The target is an orphan protein from Gammaproteobacteria: MTSNKPQNIATFAALKTSIANGEEASLKELLANLSMQEIEKSYLIDLAKLSNNPSIIKLLEDIPLDK

The starting nanobody, numbered sequentially like the target: EVQLVESGGGVVQPGGSLRLSCAASGFTLSNSIMYWYRQAAGIERELIASIFLSGLTNYVDSVKGRFTISRDNSENTMYLQMNSLRAEDTGLYYCAKESGGFSADDDPFGPNPDVWGQGTLVTVSS

Here is the predicted structure of the unmutated complex.
């Protein structure tokens, strides 16, 4: 999203919850058409690593970065 | 069992430098997202620097270019190198460890630390 940051608290909270619970399908839906800053992406990937879920890590690695 | 202990605070003149240390025990520091916070009198604790599992770092604008977060994995210790210190840098400095869990606090976008050190005091005065 150009000029948009994750402004929806529920959306970012839902990303974190989906990662923690391993909810792959929900995560795919939340990530559709979403881009983010490198720091935000790195944070989510590290959370997924702490949860030890390789499928989730792979999904997060595909998130496009904001230009 | 999980503990963080800060050290290295002190009194310095403006323009001076200090290096803070954060010794970790009970976990492997490089397997965690780690933070430095500071708190000036009468205001809320402020995140100032982050280091991620990969070694990627992030800073708030007020310290960028002056402070450097780093870690020494062989010593299980994180550092904050503070250069070009200013009076507004005075405060209690804390290191913190990310929980990785869901938080119901007011900032769902930000860090959710669960372990904090005791703090080390930095005073910048002429």
């Amino acid at each position: 999203m150009t000029s948009n940051k994750p402004q929806n608290i529920a959306t970012f909270a839902a990303l974190k919850t989906s990662i923690a619970n391993g909810e792959e399908a929900s995560l795919k839906e939340l990530l559709a058409n979403l881009s983010m800053q490198e720091i935000e992406k790195s944070y989510l990937i590290d959370l997924a690593k702490l949860s030890n879920n390789p499928s989730i890590i792979k999904l997060l690695e595909d998130i496009p970065l904001d230009k | 069992e999980v503990q963080l202990v800060e050290s290295g605070g002190g009194v310095v003149q403006p323009g001076g430098s200090l290096r803070l240390s954060c010794a970790a025990s009970g976990f492997t520091l490089s397997n965690s997202i780690m933070y430095w916070y500071r708190q000036a009198a009468g205001i809320e604790r402020e995140l100032i620097a982050s280091i991620f599992l990969s070694g990627l770092t992030n800073y708030v604008d007020s310290v960028k270019g002056r402070f450097t977060i780093s870690r020494d994995n062989s010593e299980n210790t994180m550092y904050l190198q503070m250069n070009s210190l200013r009076a507004e840098d005075t405060g209690l400095y804390y290191c913190a460890k990310e929980s990785g869990g869901f938080s119901a606090d007011d900032d769902p976008f930000g860090p959710n630390p669960d372990v904090w050190g005791q703090g080390t005091l930095v005073t910048v005065s002429s």

Every effect on binding described here is a prediction from computed structures, and nothing has been measured.

Q: What does N58W/F109I, in CDR2 and CDR3, do to the starting nanobody?

A: The variant comes out ahead in the prediction and becomes the working design. The starting nanobody has no reliable placement, whereas Trp58 now rests against target Ile39, and Ile109 against target Ile9 and Phe12. Covering these hydrophobic helix residues plausibly anchors the binder, though neither edit can be credited alone.

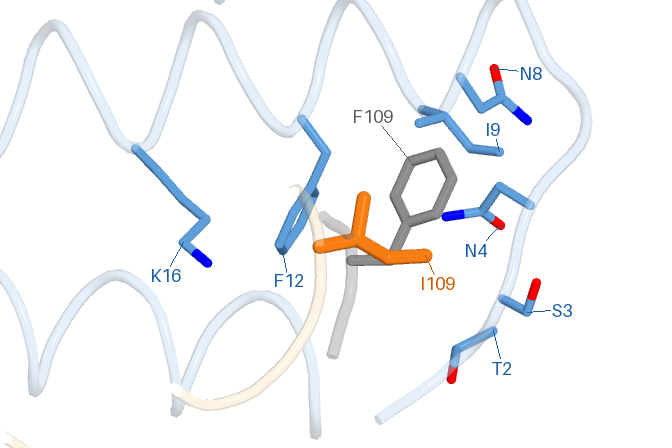
F109I near target Ile9, Phe12 and Lys16, with the old side chain gray, the new one orange and target residues blue. These views use one predicted model apiece and draw its polar contacts as dashes; only those that persist from model to model count as bonds in the text.

Q: How does G100A, in CDR3, compare with this working design?

A: It is predicted to be deleterious. Gly100 grazes target Leu47, Leu50 and Ser51, and with alanine the binder's placement becomes uncertain. The added methyl may restrict the loop's shape, at least in this sequence.

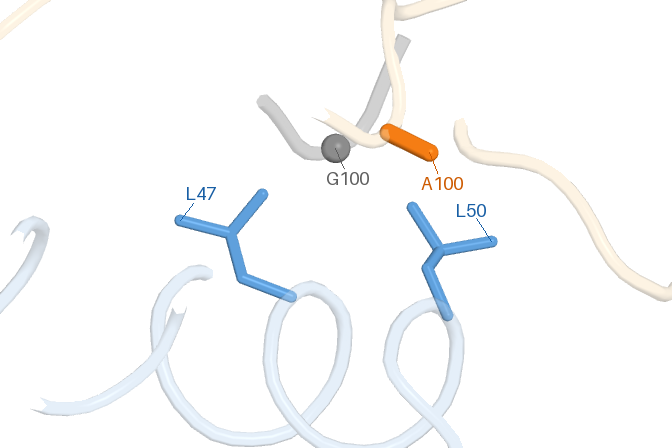
G100A beside target Leu47 and Leu50.

Q: What happens with W58K in CDR2?

A: This variant falls behind in the prediction. Trp58 covers target Ile39, while the lysine version has no clear binding mode. A flexible, charged side chain is probably a poor substitute for a broad ring on this nonpolar surface.

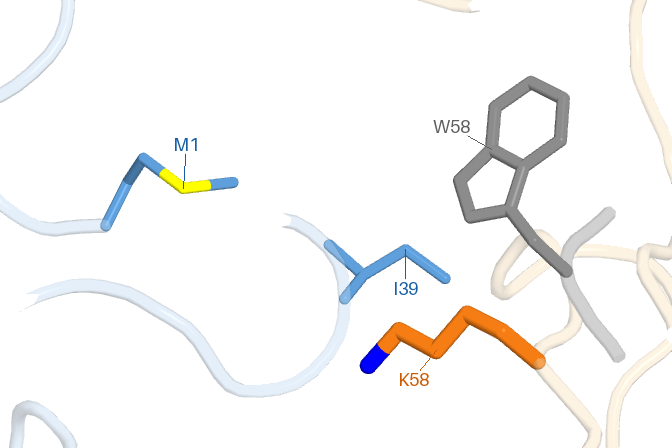
W58K near target Met1 and Ile39.

Q: And W58Y/G110Y, in CDR2 and CDR3?

A: The pair also comes out behind in the prediction, with no dependable placement. It shrinks the ring over target Ile39 and replaces Gly110, whose backbone hydrogen-bonds to target Lys16 and Tyr43. Glycine may allow a backbone shape that tyrosine resists, but either edit could be responsible.

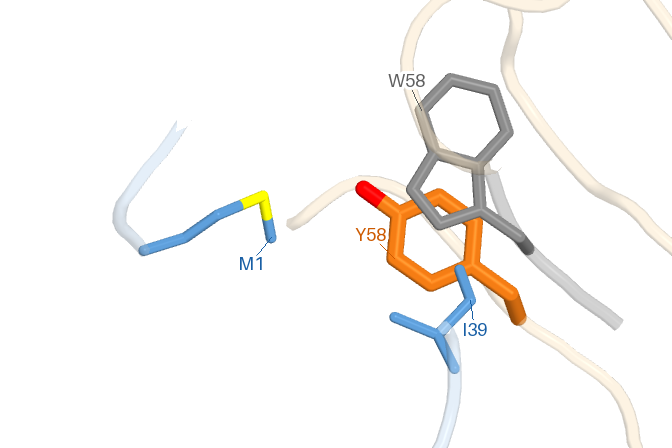
W58Y near target Met1 and Ile39.

Q: What is the effect of E98F in CDR3?

A: It is predicted to be strongly deleterious. Glu98 lies against target Leu47, yet offering that leucine a hydrophobic partner leaves the complex unresolved. The rigid ring may be too bulky, or the carboxylate may help organize the loop.

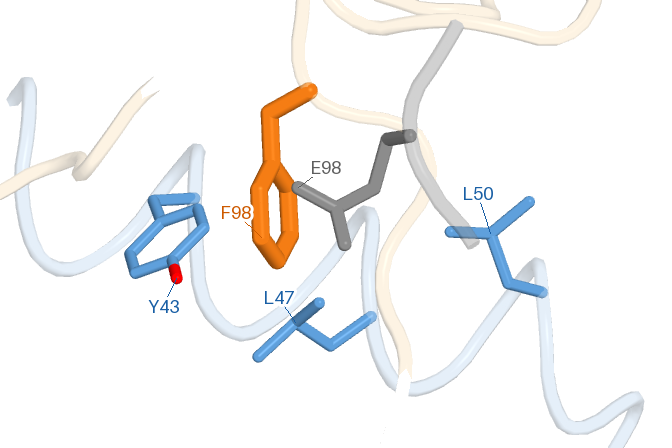
E98F with target Tyr43, Leu47 and Leu50.

Q: How does S50F, in CDR2, fare?

A: It comes out far behind in the prediction, without a settled binding mode. Ser50 makes no consistent target contact, so lost contacts do not explain this. A large ring here might displace neighboring binder side chains.

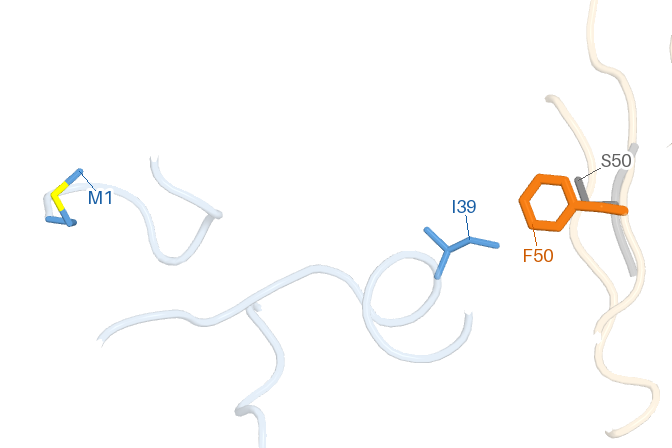
S50F with target Met1 and Ile39.

Q: What about S50G/F52S, both in CDR2?

A: The prediction puts this variant far behind, with its placement in doubt. Ser50 has no regular partner, but Phe52 spans target Ile39, Tyr43 and Asp46 along one helix face. Serine probably covers too little of that face, and glycine may also loosen the binder's strand.

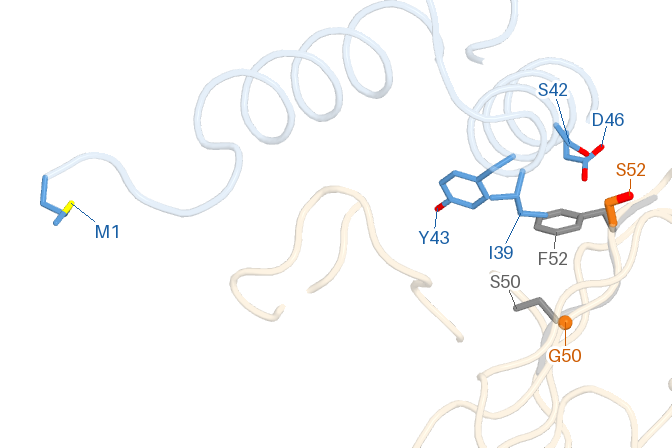
S50G/F52S near target Ile39, Ser42, Tyr43 and Asp46.

Q: Where does F52L/G100A/D106Y, across CDR2 and CDR3, land?

A: It is predicted to be roughly neutral, so the working design stays. Leu52 keeps target Ile39 and Tyr43 and trades Asp46 for Ser42, while Ala100 meets target Leu50. Unlike the unengaged Asp106, Tyr106 lies against target Lys16 and Ala20 and hydrogen-bonds to that lysine's backbone. Losses may offset these gains: binder Phe102 leaves target Lys16, and binder Gly110 loses its bond to target Tyr43.

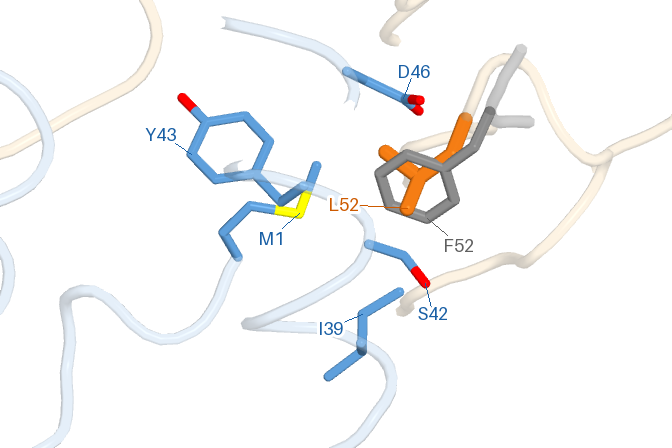
F52L near target Ile39, Ser42, Tyr43 and Asp46.

Q: What follows from L53H/L56E/I109N, in CDR2 and CDR3?

A: The variant is predicted to be deleterious, despite new polar contacts. His53 adds a hydrogen bond to target Asp46, and Glu56 forms a salt bridge with target Lys49. However, Leu56's contacts with target Glu38 and Ile39 are gone, and Asn109 only skims target Phe12 and Glu40. The binder shifts, and its Gly110 loses the bond to target Lys16. The polar gains apparently cannot repay the lost hydrophobic contact.

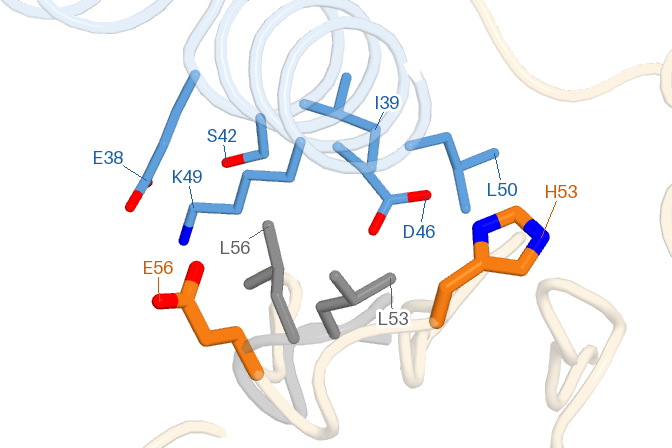
L53H/L56E with target Glu38, Ile39, Asp46 and Lys49.

Q: What does P108A do in CDR3?

A: It leaves the variant far behind in the prediction. Pro108 sits against target Ile9, and with alanine no convincing complex emerges. Proline likely supplies both a nonpolar surface and a backbone constraint that positions its neighbors.

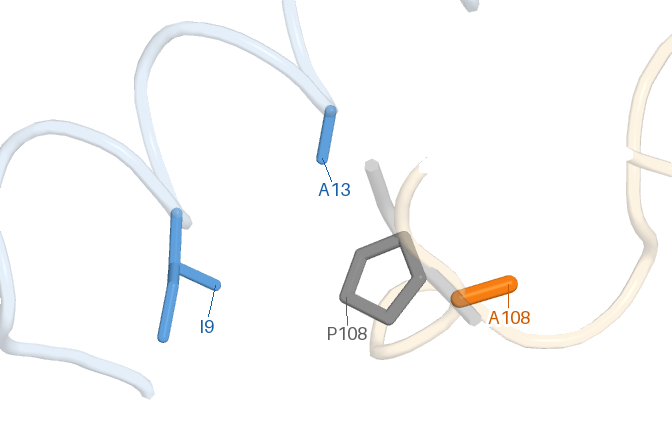
P108A near target Ile9 and Ala13.

Q: How does F52L/F102P/D106Y, in CDR2 and CDR3, compare?

A: It comes out far ahead in the prediction and becomes the working design. Leu52 again meets target Ile39, Ser42 and Tyr43, and Tyr106 engages target Lys16 and Ala20. Where Phe102 leaned on target Lys16, Pro102 just brushes Ala20 and Asn21. Binder Gly100 gains a backbone hydrogen bond to target Ser51, although binder Ile109 eases away from target Ile9.

The neutral F52L/G100A/D106Y differs only at positions 100 and 102. The advantage over it therefore comes from adding proline, keeping glycine or both, perhaps through the shape of CDR3.

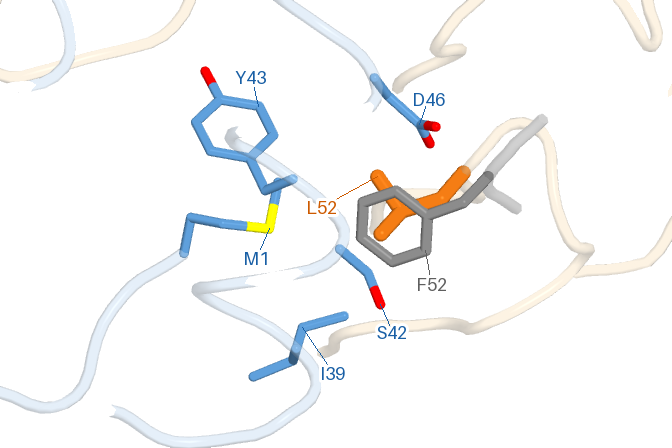
F52L beside target Ile39, Ser42, Tyr43 and Asp46.

Q: On this new background, what does Y106E/D107E/P108Q do in CDR3?

A: It is predicted to be strongly deleterious, and the placement becomes unreliable. The edits remove Tyr106 from target Lys16 and Ala20, lengthen the lightly engaged Asp107, and replace Pro108, which now touches target Ala13 and bonds to Lys16 through its backbone. Extra negative charge near a lysine seems no substitute for a well-shaped loop.

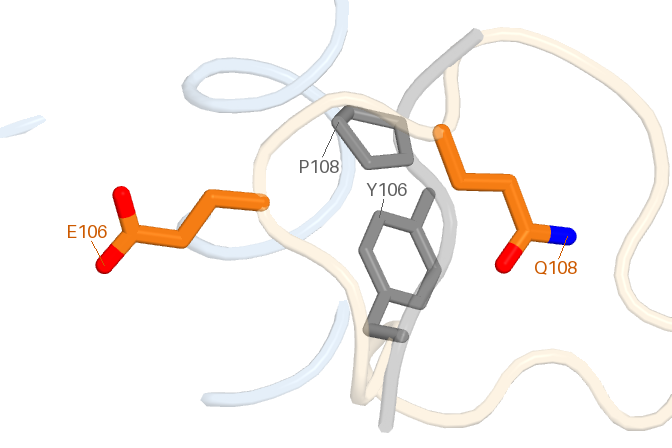
Y106E/P108Q, with the old binder laid onto the new pose and no target residue close enough to draw.

Q: What about I109E alone, in the same loop?

A: The variant lands far behind in the prediction, with no defined binding mode. Ile109 has only light contact with target Ile9, Ala13 and Lys16 at this stage, which hardly explains so large an effect. Bringing a carboxylate into mostly nonpolar surroundings may carry its own cost.

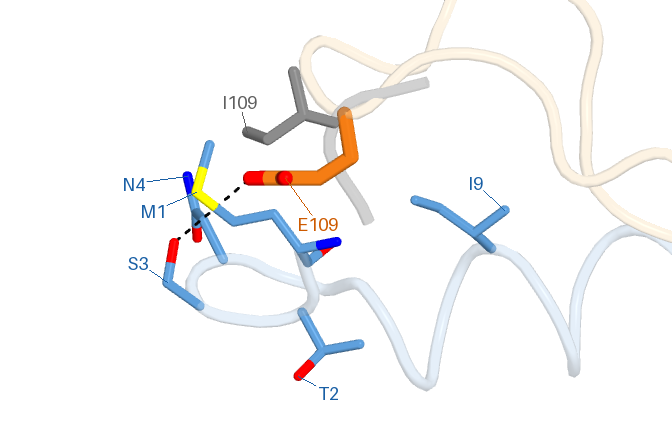
I109E, with the old binder laid onto the new pose, near target Met1, Asn4 and Ile9.

Q: How does I33P, in CDR1, fare?

A: It is predicted to be beneficial and joins the working design. Ile33 contacts target Tyr43, Asp46, Leu47 and Leu50, whereas Pro33 keeps only Leu50. Meanwhile, binder Glu98 leaves those leucines to lie against and hydrogen-bond with target Tyr43. Binder Asp107 gains a backbone bond to target Lys16, and binder Gly100 loses its bond to target Ser51. The compact proline may let its neighbors settle more favorably.

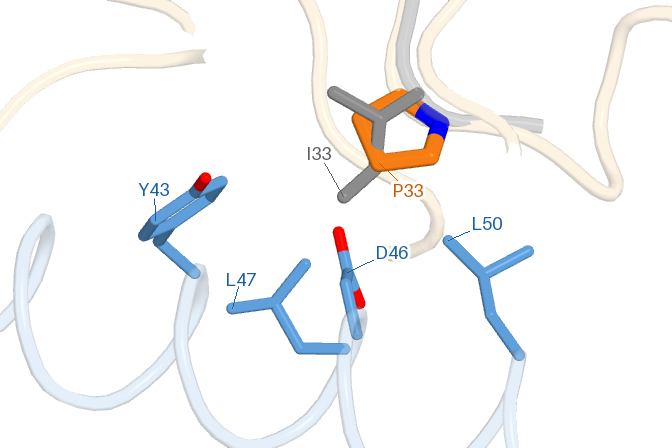
I33P with target Tyr43, Asp46, Leu47 and Leu50.

Q: What results from Y35R/L52Y/P102V, with an edit in each CDR?

A: The combination is predicted to be strongly deleterious, and the complex is no longer well defined. Tyr35 grazes target Tyr43, Leu52 fits against that same helix, and Pro102 skims target Ala20 and Asn21. New charge, a bulkier polar ring or a looser loop could each contribute.

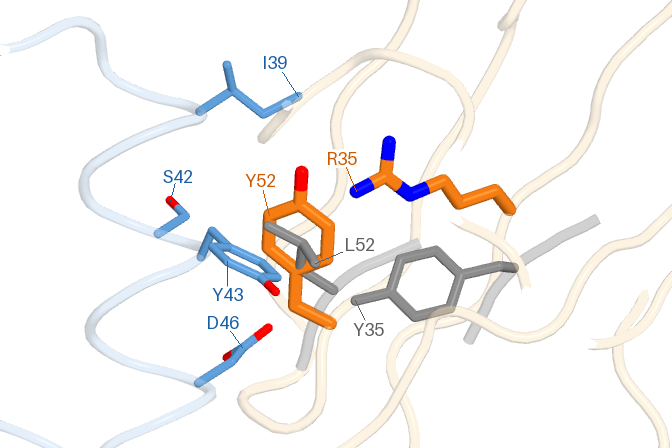
Y35R/L52Y near target Ile39, Ser42, Tyr43 and Asp46.

Q: Where does L53H/P108F/G110E, in CDR2 and CDR3, land?

A: It falls far behind in the prediction, without a trustworthy placement. Leu53 lies along target Asp46 and Lys49, Pro108 meets target Ile9, and the Gly110 backbone bonds to target Lys16. Replacing both proline and glycine probably reshapes CDR3, though the edits' effects cannot be separated.

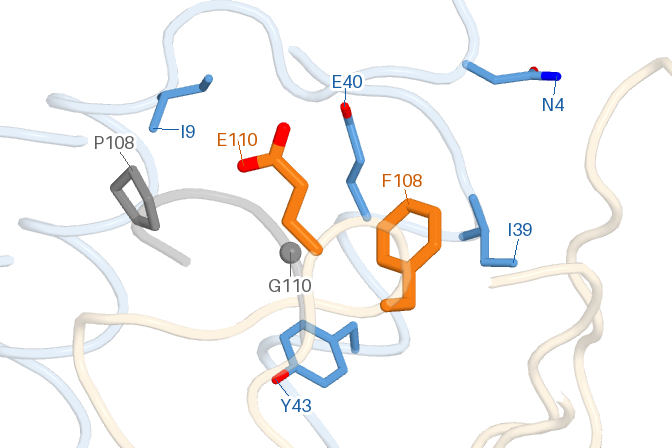
P108F/G110E, with the old binder laid onto the new pose, near target Ile9, Ile39, Glu40 and Tyr43.

Q: What does L52G/L53D/G110R do in those two loops?

A: It too comes out far behind in the prediction, its binding mode uncertain. Glycine removes the side chain covering target Ile39, Ser42 and Tyr43. Aspartate may repel target Asp46, which Leu53 contacts, and arginine may repel target Lys16, the partner of binder Gly110.

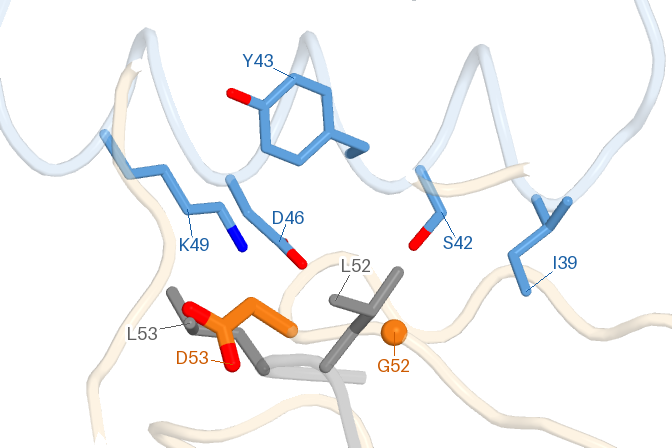
L52G/L53D with target Ile39, Tyr43, Asp46 and Lys49.

The best design overall carries I33P/F52L/N58W/F102P/D106Y/F109I and comes out far ahead of the start in the prediction, with a confidently modeled interface: EVQLVESGGGVVQPGGSLRLSCAASGFTLSNSPMYWYRQAAGIERELIASILLSGLTWYVDSVKGRFTISRDNSENTMYLQMNSLRAEDTGLYYCAKESGGPSADYDPIGPNPDVWGQGTLVTVSS

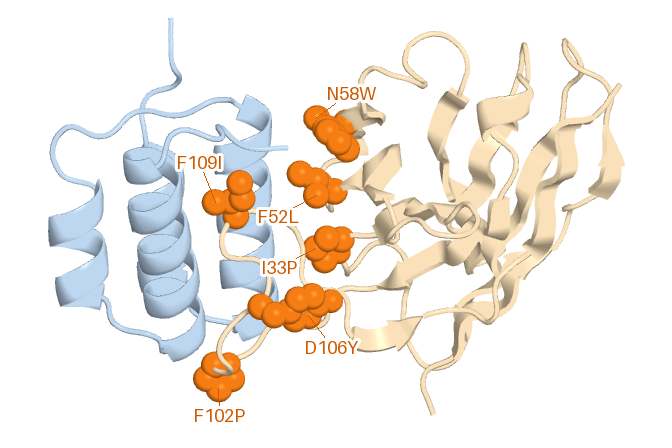
The final complex, with the target pale blue, the binder pale orange and side chains that differ from the start as orange spheres.

The predictions favor a binder that covers the target helix from Glu38 to Leu50 with mostly nonpolar side chains. Binder Leu52, Leu56 and Trp58 gather around target Ile39, with the tryptophan also reaching target Met1. Binder Leu53 lies along target Asp46 and Lys49, and the compact Pro33 meets target Leu50. On a second patch, binder Pro108 and Ile109 cover target Ile9, and the isoleucine extends to Phe12.

The favored polar contacts center on target Lys16, which forms a salt bridge with binder Asp105 and hydrogen bonds with the backbones of binder Asp107 and Gly110. Binder Glu98 bonds to target Tyr43, and the binder's Leu53 backbone to target Asp46. CDR3 does best with glycines at 100 and 110, prolines at 102 and 108, and tyrosine at 106, although several of these are tested only in combination.

The predictions disfavor lysine at binder position 58, glutamate at 109, phenylalanine at 50 or 98, and loss of Pro108. Combinations that strip the side chain from position 52, or trade hydrophobic contact for extra salt bridges, also fall behind.